# A helical minibinder against a bacterial effector binding domain

The starting design is a 74-residue minibinder that lays two helices against its target, a Bacillales protein containing a bacterial transcription activator effector binding domain.

Target sequence: MTFKMIKKEFKLVGLKGSGEYQNFGSEVPLLAKRLLSRSDEIDYQIESEIALFEPKKSDEHKTGNFFVGLIVRGKVNKIPAGMDYLETNNHYITTRGNIMELEKLHENLLNWGTVQGYKRDLDSYIIEIYHPVSEGEEVEIYLPIIA

Starting design: SKEEQAEIRRKMQVLKAQMEDLRNQFKVLNPQLKVAEEAGDPKAEELRAKIQGLYEEYRDLYYQLVRLHAMLPQ

Modelled complex:
Amino acid sequence: MTFKMIKKEFKLVGLKGSGEYQNFGSEVPLLAKRLLSRSDEIDYQIESEIALFEPKKSDEHKTGNFFVGLIVRGKVNKIPAGMDYLETNNHYITTRGNIMELEKLHENLLNWGTVQGYKRDLDSYIIEIYHPVSEGEEVEIYLPIIA
Amino acid sequence: SKEEQAEIRRKMQVLKAQMEDLRNQFKVLNPQLKVAEEAGDPKAEELRAKIQGLYEEYRDLYYQLVRLHAMLPQ
Repeated sequence: MTFKMIKKEFKLVGLKGSGEYQNFGSEVPLLAKRLLSRSDEIDYQIESEIALFEPKKSDEHKTGNFFVGLIVRGKVNKIPAGMDYLETNNHYITTRGNIMELEKLHENLLNWGTVQGYKRDLDSYIIEIYHPVSEGEEVEIYLPIIA
Repeated sequence: SKEEQAEIRRKMQVLKAQMEDLRNQFKVLNPQLKVAEEAGDPKAEELRAKIQGLYEEYRDLYYQLVRLHAMLPQ
């Protein structure tokens, strides 16, 4: 488990959603399935599935925005109907590991960042990148920080 | 609430158990596919289709895991 801080740009094409956090369990998977059924409409090099989540700040924070997409190389000349193009460029703390350990990865990354003196930027999207591996899935996590 | 967060984590544990079962199936089927592909065995097509179906099921489960985790405060 390796942790680091990096400034990184992400370019993606995908679908935006919003709603109550308690409904993310159904709404985000449905949006992701819709995206994947349309992946052939994206002609550019596609590297990975990516999700962006507005961080839930407290139990009182009930609704949030999210985006499910595919990482693309360069700017897309044509965006498929109903999809959006998004660029982000922030400072992040990051780690990668087995997706079954998702909560532990997030906790360990956040704790490491605190020890390093980094502060979370709760006004920017959390980013997760999903990587198929031979016996499952790995997740690459980017938590935005205030630079 | 603490009660809501505990319920979310309980659901995440159920999903992780289901995902582990699928991982165990991959561990069995992946070597079989490799052998069939190397031998040119037509059974490879059946194994590829089965593994693809299990992966789609696995992907649906980890999407749910990710979304449940997103419901927890940061």

Binder helix 1 runs past target E103, M100 and the loop around E135. Helix 2 crosses target E137, covers a hydrophobic patch formed by target F53, L102 and Y130, and ends near target Y21. All structures and effects here are computed by comparing modelled interfaces, and none is measured. Each variant is built on the best design so far, called the working design, and judged against it.

## The acidic edge and the central patch

Problem. Binder Y55, on helix 2, rests against target P132 and hydrogen-bonds to target E137. Classify Y55R as predicted to enhance affinity, reduce it or be neutral.

Solution. Affinity-enhancing, in the prediction, so Y55R enters the working design. Arginine forms a salt bridge with target E137 and hydrogen-bonds to the backbone of target V133 and G136. Its positive charge and multiple donors probably suit this acidic edge.

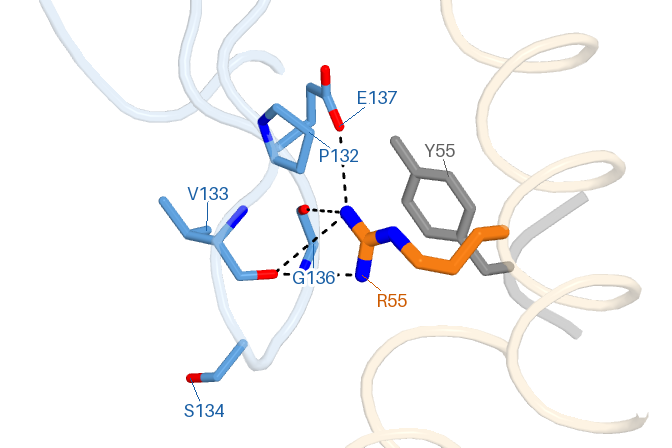
Y55R beside target P132, V133, G136 and E137, with the old side chain gray, the new one orange and target residues blue. Dashes in these pictures mark polar contacts in a single prediction; the text goes by what most predictions agree on, which may be fewer bonds.

Problem. Binder V66, on helix 2, nestles against target F53, L102 and Y130. Is V66Y expected to make the binder stick better?

Solution. No, predicted binding is far worse, and valine stays. The variant cannot be placed with confidence, so its contacts are unknown. Tyrosine may simply be too large for a space that valine fits.

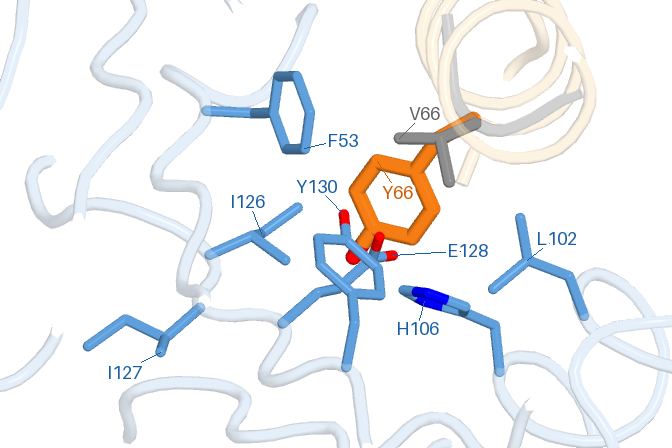
V66Y laid onto the earlier design's pose, near target F53, L102 and Y130.

Problem. Binder Y62, on helix 2, touches target I99, Y130 and E137, hydrogen-bonding to the last. Does Y62I strengthen or weaken the modelled complex?

Solution. It does neither and is set aside. Isoleucine still touches target I99 and E137 but loses Y130 and the hydrogen bond, while binder R55 loses its salt bridge. New packing of binder Y58 and L65 against target I99 may compensate.

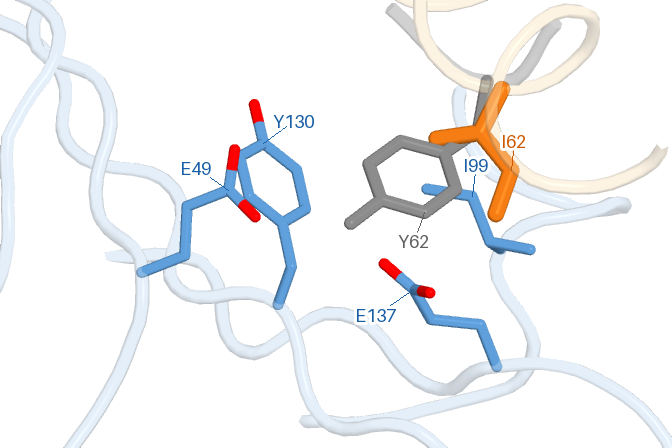
Y62I with target E49, I99, Y130 and E137.

Problem. Binder H69, late in helix 2, lies against target L102, E103 and H106. Would H69R be a stronger or weaker candidate for binding?

Solution. Neither; it is predicted to be equivalent, so histidine stays. Arginine keeps those neighbors, hydrogen-bonds to target H106 and pairs with target E128. Meanwhile, target E103 switches its salt bridge from binder R9 to binder K16. The gains and rearrangements may cancel.

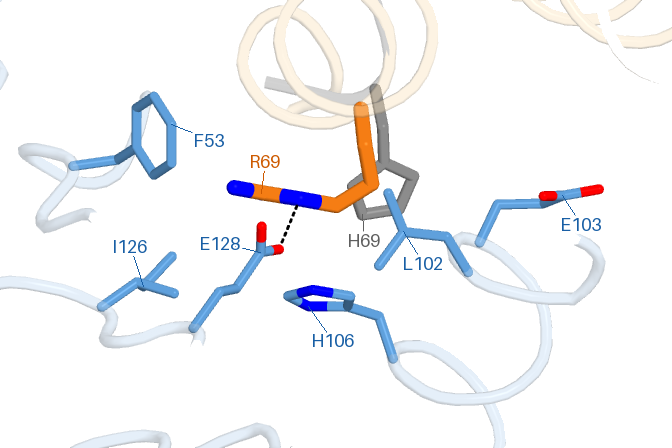
H69R with target L102, E103, H106 and E128.

## Along the target loops and outward

Problem. Binder F26, on helix 1, leans on target loop residues E135 and G136. Is F26K predicted to be affinity-enhancing, affinity-reducing or neutral?

Solution. Sharply affinity-reducing in the model, so phenylalanine stays. Lysine finds no lasting partner, binder E20 and R23 leave target M100, and binder N30 loses its hydrogen bond to the backbone of target S134. The ring probably seats this stretch of helix in a way a flexible, charged chain cannot, even beside a glutamate.

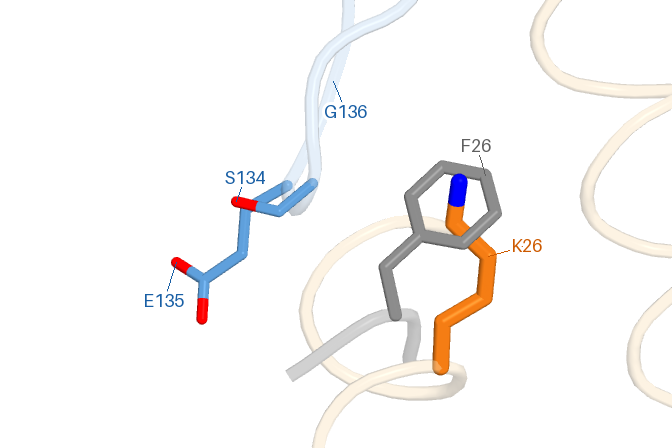
F26K with target S134, E135 and G136.

Problem. Binder K16, on helix 1, touches target M100 and hydrogen-bonds to its backbone. In your view, does K16L improve predicted binding?

Solution. Yes, predicted binding improves greatly, and K16L joins the working design. Leucine gives up the hydrogen bond but still lies against target M100. A nonpolar side chain likely suits methionine better and avoids the cost of partly burying a charge.

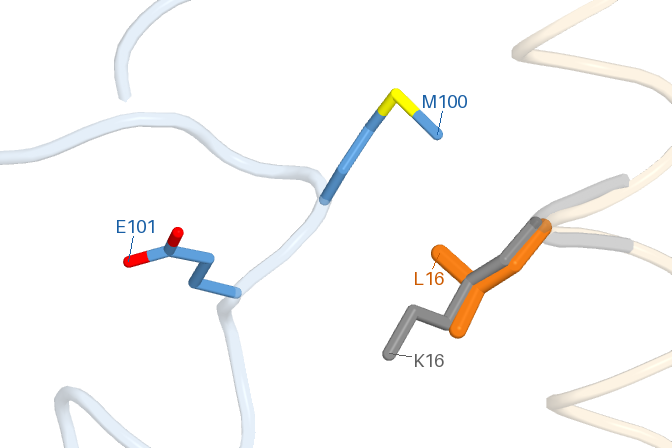
K16L with target M100 and E101.

Problem. Binder Y62 still contacts target I99 and Y130 and hydrogen-bonds to target E137. Does Y62R strengthen or weaken the predicted complex?

Solution. It strengthens the predicted complex and is carried forward. Arginine keeps the packing against target I99 and Y130 while forming salt bridges with target E49 and E137. Since isoleucine brings no gain here, charge pairing is the likely benefit, apparently outweighing lost contacts of binder R59 and D60 with target A32 and K33.

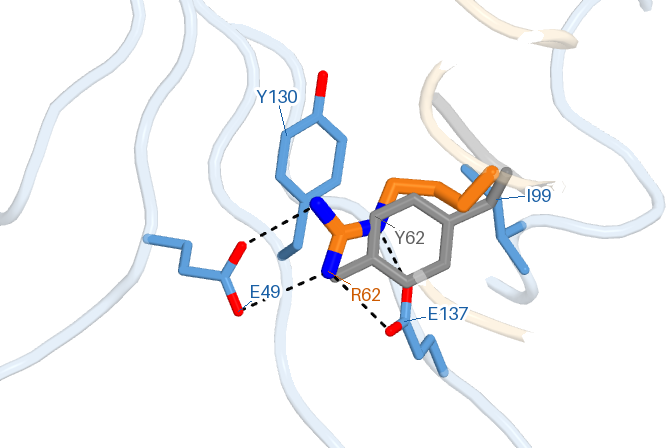
Y62R with target E49, I99, Y130 and E137.

Problem. Binder K50, on helix 2, has no persistent contact with the target. Would K50Q make a stronger or weaker candidate?

Solution. Neither; computed binding seems equivalent, and lysine stays. Glutamine also lacks a target partner, probably because the position is too remote. A new contact between binder Q74 and target L122 brings no evident benefit.

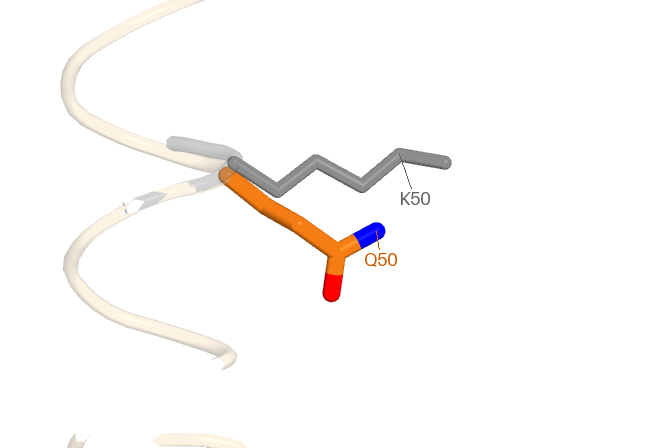
K50Q, with no target residue close enough to draw.

## The end of helix 2 and the surface around target M100

Problem. Binder R67, on helix 2, presses against target F24, G25 and V28. Classify the expected effect of R67G on affinity: enhancing, reducing or neutral.

Solution. Enhancing, by prediction, and R67G is kept. Glycine only grazes those residues, but binder R62, Y63 and Q64 gain contacts with target E137, V68 and P29, respectively. Removing bulk may let the helix settle closer, despite glycine's usual cost to helix stability.

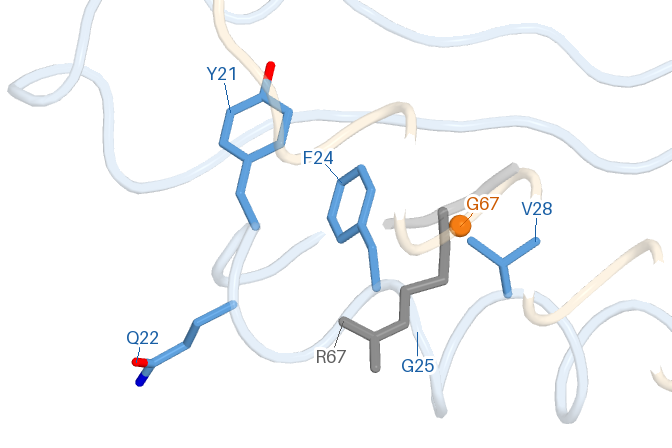
R67G with target F24, G25 and V28.

Problem. Binder M19, on helix 1, touches target I99 and M100. Does M19L help the modelled binder stick better?

Solution. No, predicted binding stays roughly where it was, and methionine remains. Leucine holds target M100 but loses I99, while binder E20 gains contact with target M100. Either hydrophobic side chain seems adequate.

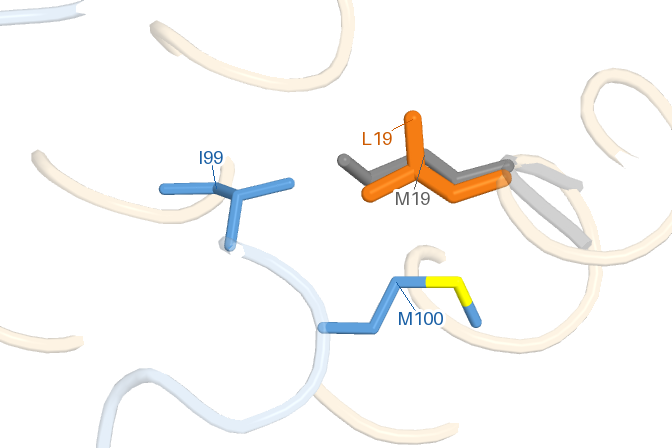
M19L with target I99 and M100.

Problem. Binder L72, in the tail after helix 2, only brushes target K56 and E103. Does L72F strengthen or weaken the computed complex?

Solution. It does neither, so leucine stays. Phenylalanine makes the same glancing contacts, suggesting that the larger ring finds little extra surface to cover.

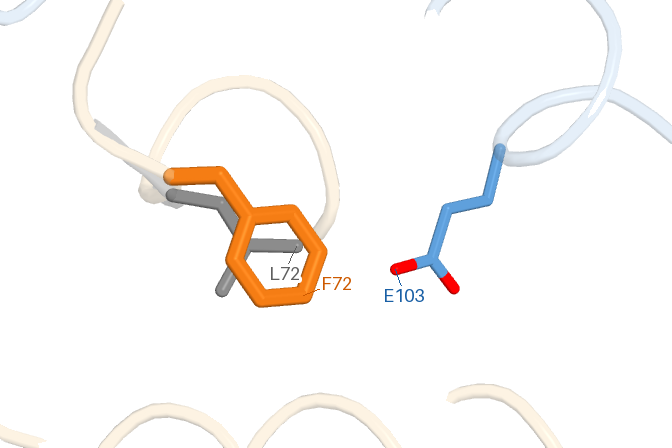
L72F with target E103.

Problem. Binder Y63, on helix 2, sits against target P29, A32 and V68 and hydrogen-bonds to target E49. Would Y63L be a stronger or weaker candidate?

Solution. Neither; its predicted binding is about equal, and it is not adopted. Leucine retains target P29 and A32 but loses V68 and the hydrogen bond. Nonpolar contact with the target helix may be what matters most here.

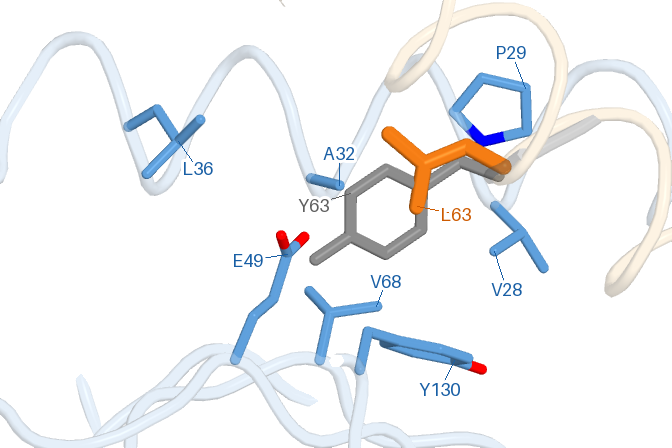
Y63L with target P29, A32, E49 and V68.

Problem. Binder M71, at the end of helix 2, meets target Y21 and Q22. Should the model class M71Q as affinity-enhancing, affinity-reducing or neutral?

Solution. Neutral for predicted affinity, so methionine stays. Glutamine keeps both contacts and hydrogen-bonds to the backbone of target Y21, while its own backbone bonds to target K56. Binder A70 loses contact with target F24. That loss, and the cost of shedding water, may offset the new bonds.

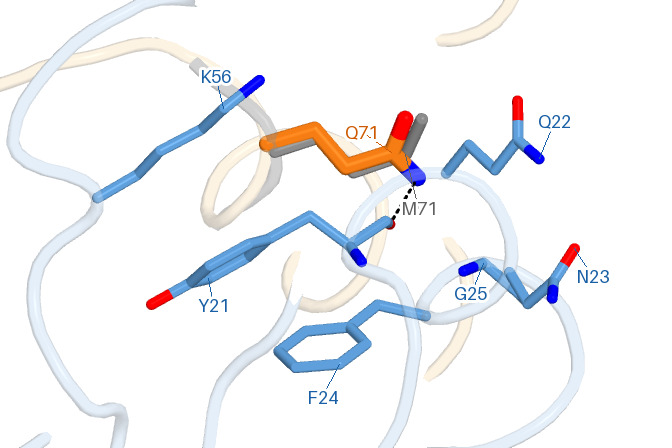
M71Q with target Y21, Q22, F24 and K56.

Problem. Binder E20, on helix 1, scarcely reaches target M100. Would you expect E20F to make the binder stick better?

Solution. No, modelled binding hardly moves, and glutamate stays. Phenylalanine does rest against target M100, but binder R23 loses contact with target E135, possibly an even trade.

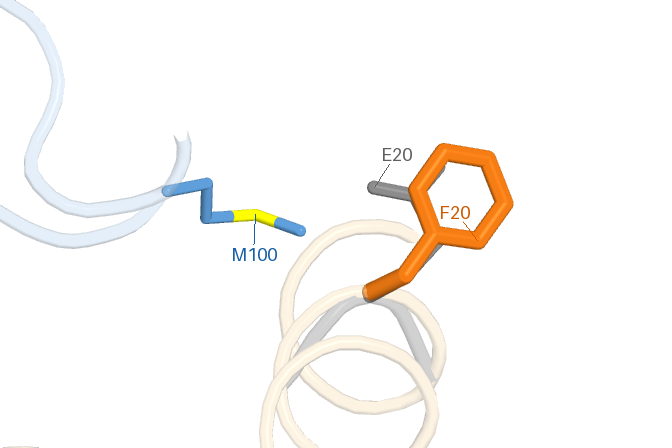
E20F with target M100.

Problem. E20N replaces the same binder glutamate, with its faint contact to target M100. Does this mutation strengthen or weaken the predicted complex?

Solution. It does neither and is dropped. Asparagine also settles against target M100. With acidic, aromatic and small polar side chains faring alike, this position probably contributes little.

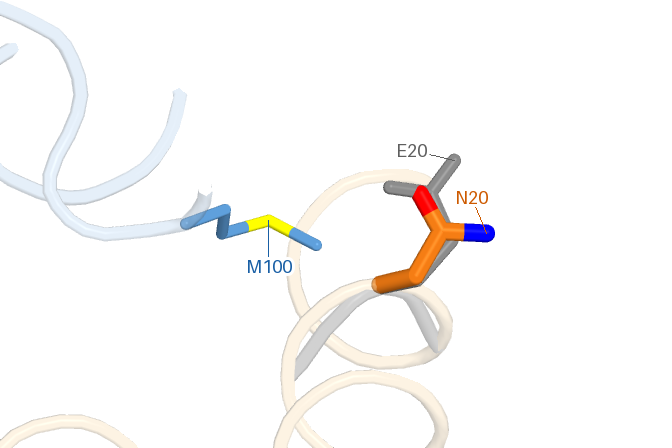
E20N with target M100.

## Across the binding face of both helices

Problem. Binder Y63 touches target P29, A32 and V68 and offers its hydroxyl to target E49. Would Y63F be a stronger or weaker candidate?

Solution. Neither; predicted binding seems equivalent, and tyrosine stays. Phenylalanine loses the hydrogen bond but contacts all four residues and target Y130. Together with Y63L, this suggests that the hydroxyl is dispensable.

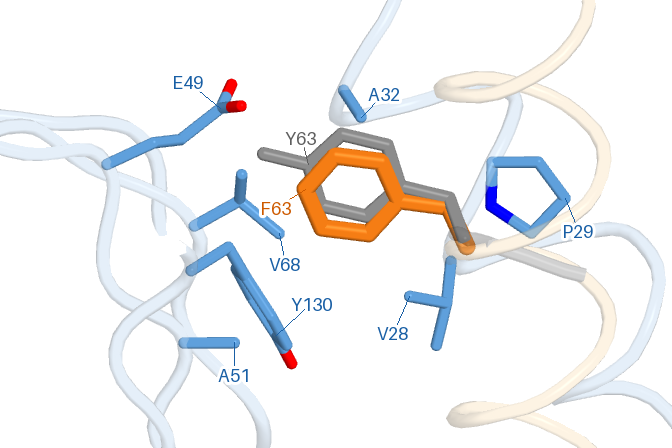
Y63F with target P29, A32, E49, V68 and Y130.

Problem. Binder H69 rests on target L102, E103 and H106. Classify H69F by predicted affinity: enhancing, reducing or neutral.

Solution. Neutral in the prediction, leaving histidine in place. Phenylalanine touches the same residues. Histidine, arginine and phenylalanine all cover this surface, so coverage may matter more than polarity.

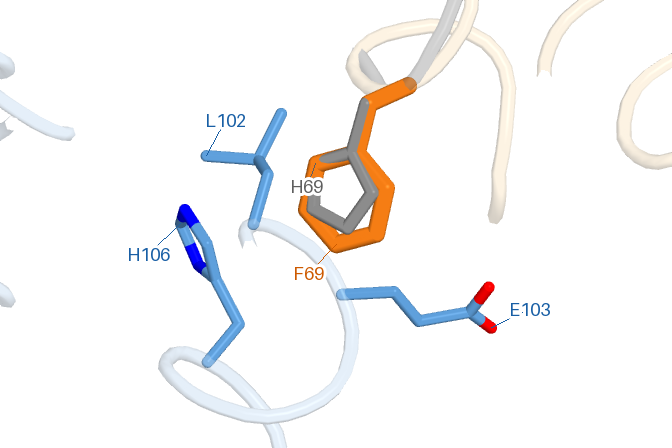
H69F with target L102, E103 and H106.

Problem. Binder K27, on helix 1, lies alongside target E135. Is K27R predicted to make the binder hold more tightly?

Solution. No, computed binding is about the same, and lysine stays. Arginine keeps the contact and adds a salt bridge with target E135. Competition from water may make this pairing worth little.

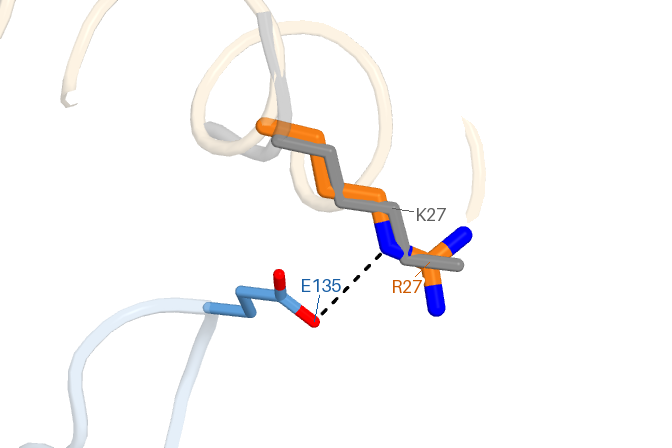
K27R with target E135.

## What this target wants from a binder

The best design overall carries K16L, Y55R, Y62R and R67G. It is predicted to bind far better than the start, and its interface is modelled with confidence.

Final design: SKEEQAEIRRKMQVLLAQMEDLRNQFKVLNPQLKVAEEAGDPKAEELRAKIQGLREEYRDLRYQLVGLHAMLPQ

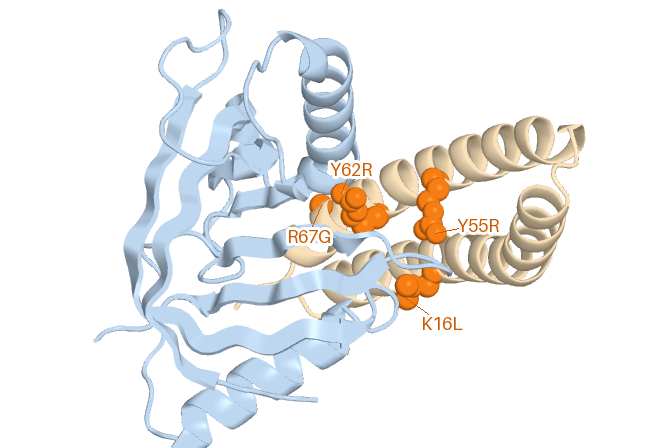
The whole final complex, with the target pale blue, the binder pale orange and side chains that differ from the start as orange spheres.

On helix 1, the predictions favor nonpolar packing: leucine at binder position 16 and a hydrophobic residue at 19 against target M100, with phenylalanine at 26 against target E135 and G136.

On helix 2, they favor arginine at binder position 55, which in the final design hydrogen-bonds to the backbone of target V133, S134 and G136, and at 62, which bridges target E49 and E137. They also favor compact valine at binder position 66 in the central patch, and glycine over arginine at 67. Binder position 63 accepts leucine or an aromatic ring, while 69 accepts sizeable side chains of varied chemistry.

The predictions argue against tyrosine's bulk at binder position 66 and against trading the ring at 26 for lysine. The mutations tried at binder positions 20, 27, 50, 71 and 72 bring no clear gain, so an added hydrogen bond or salt bridge is not enough on its own to expect tighter binding.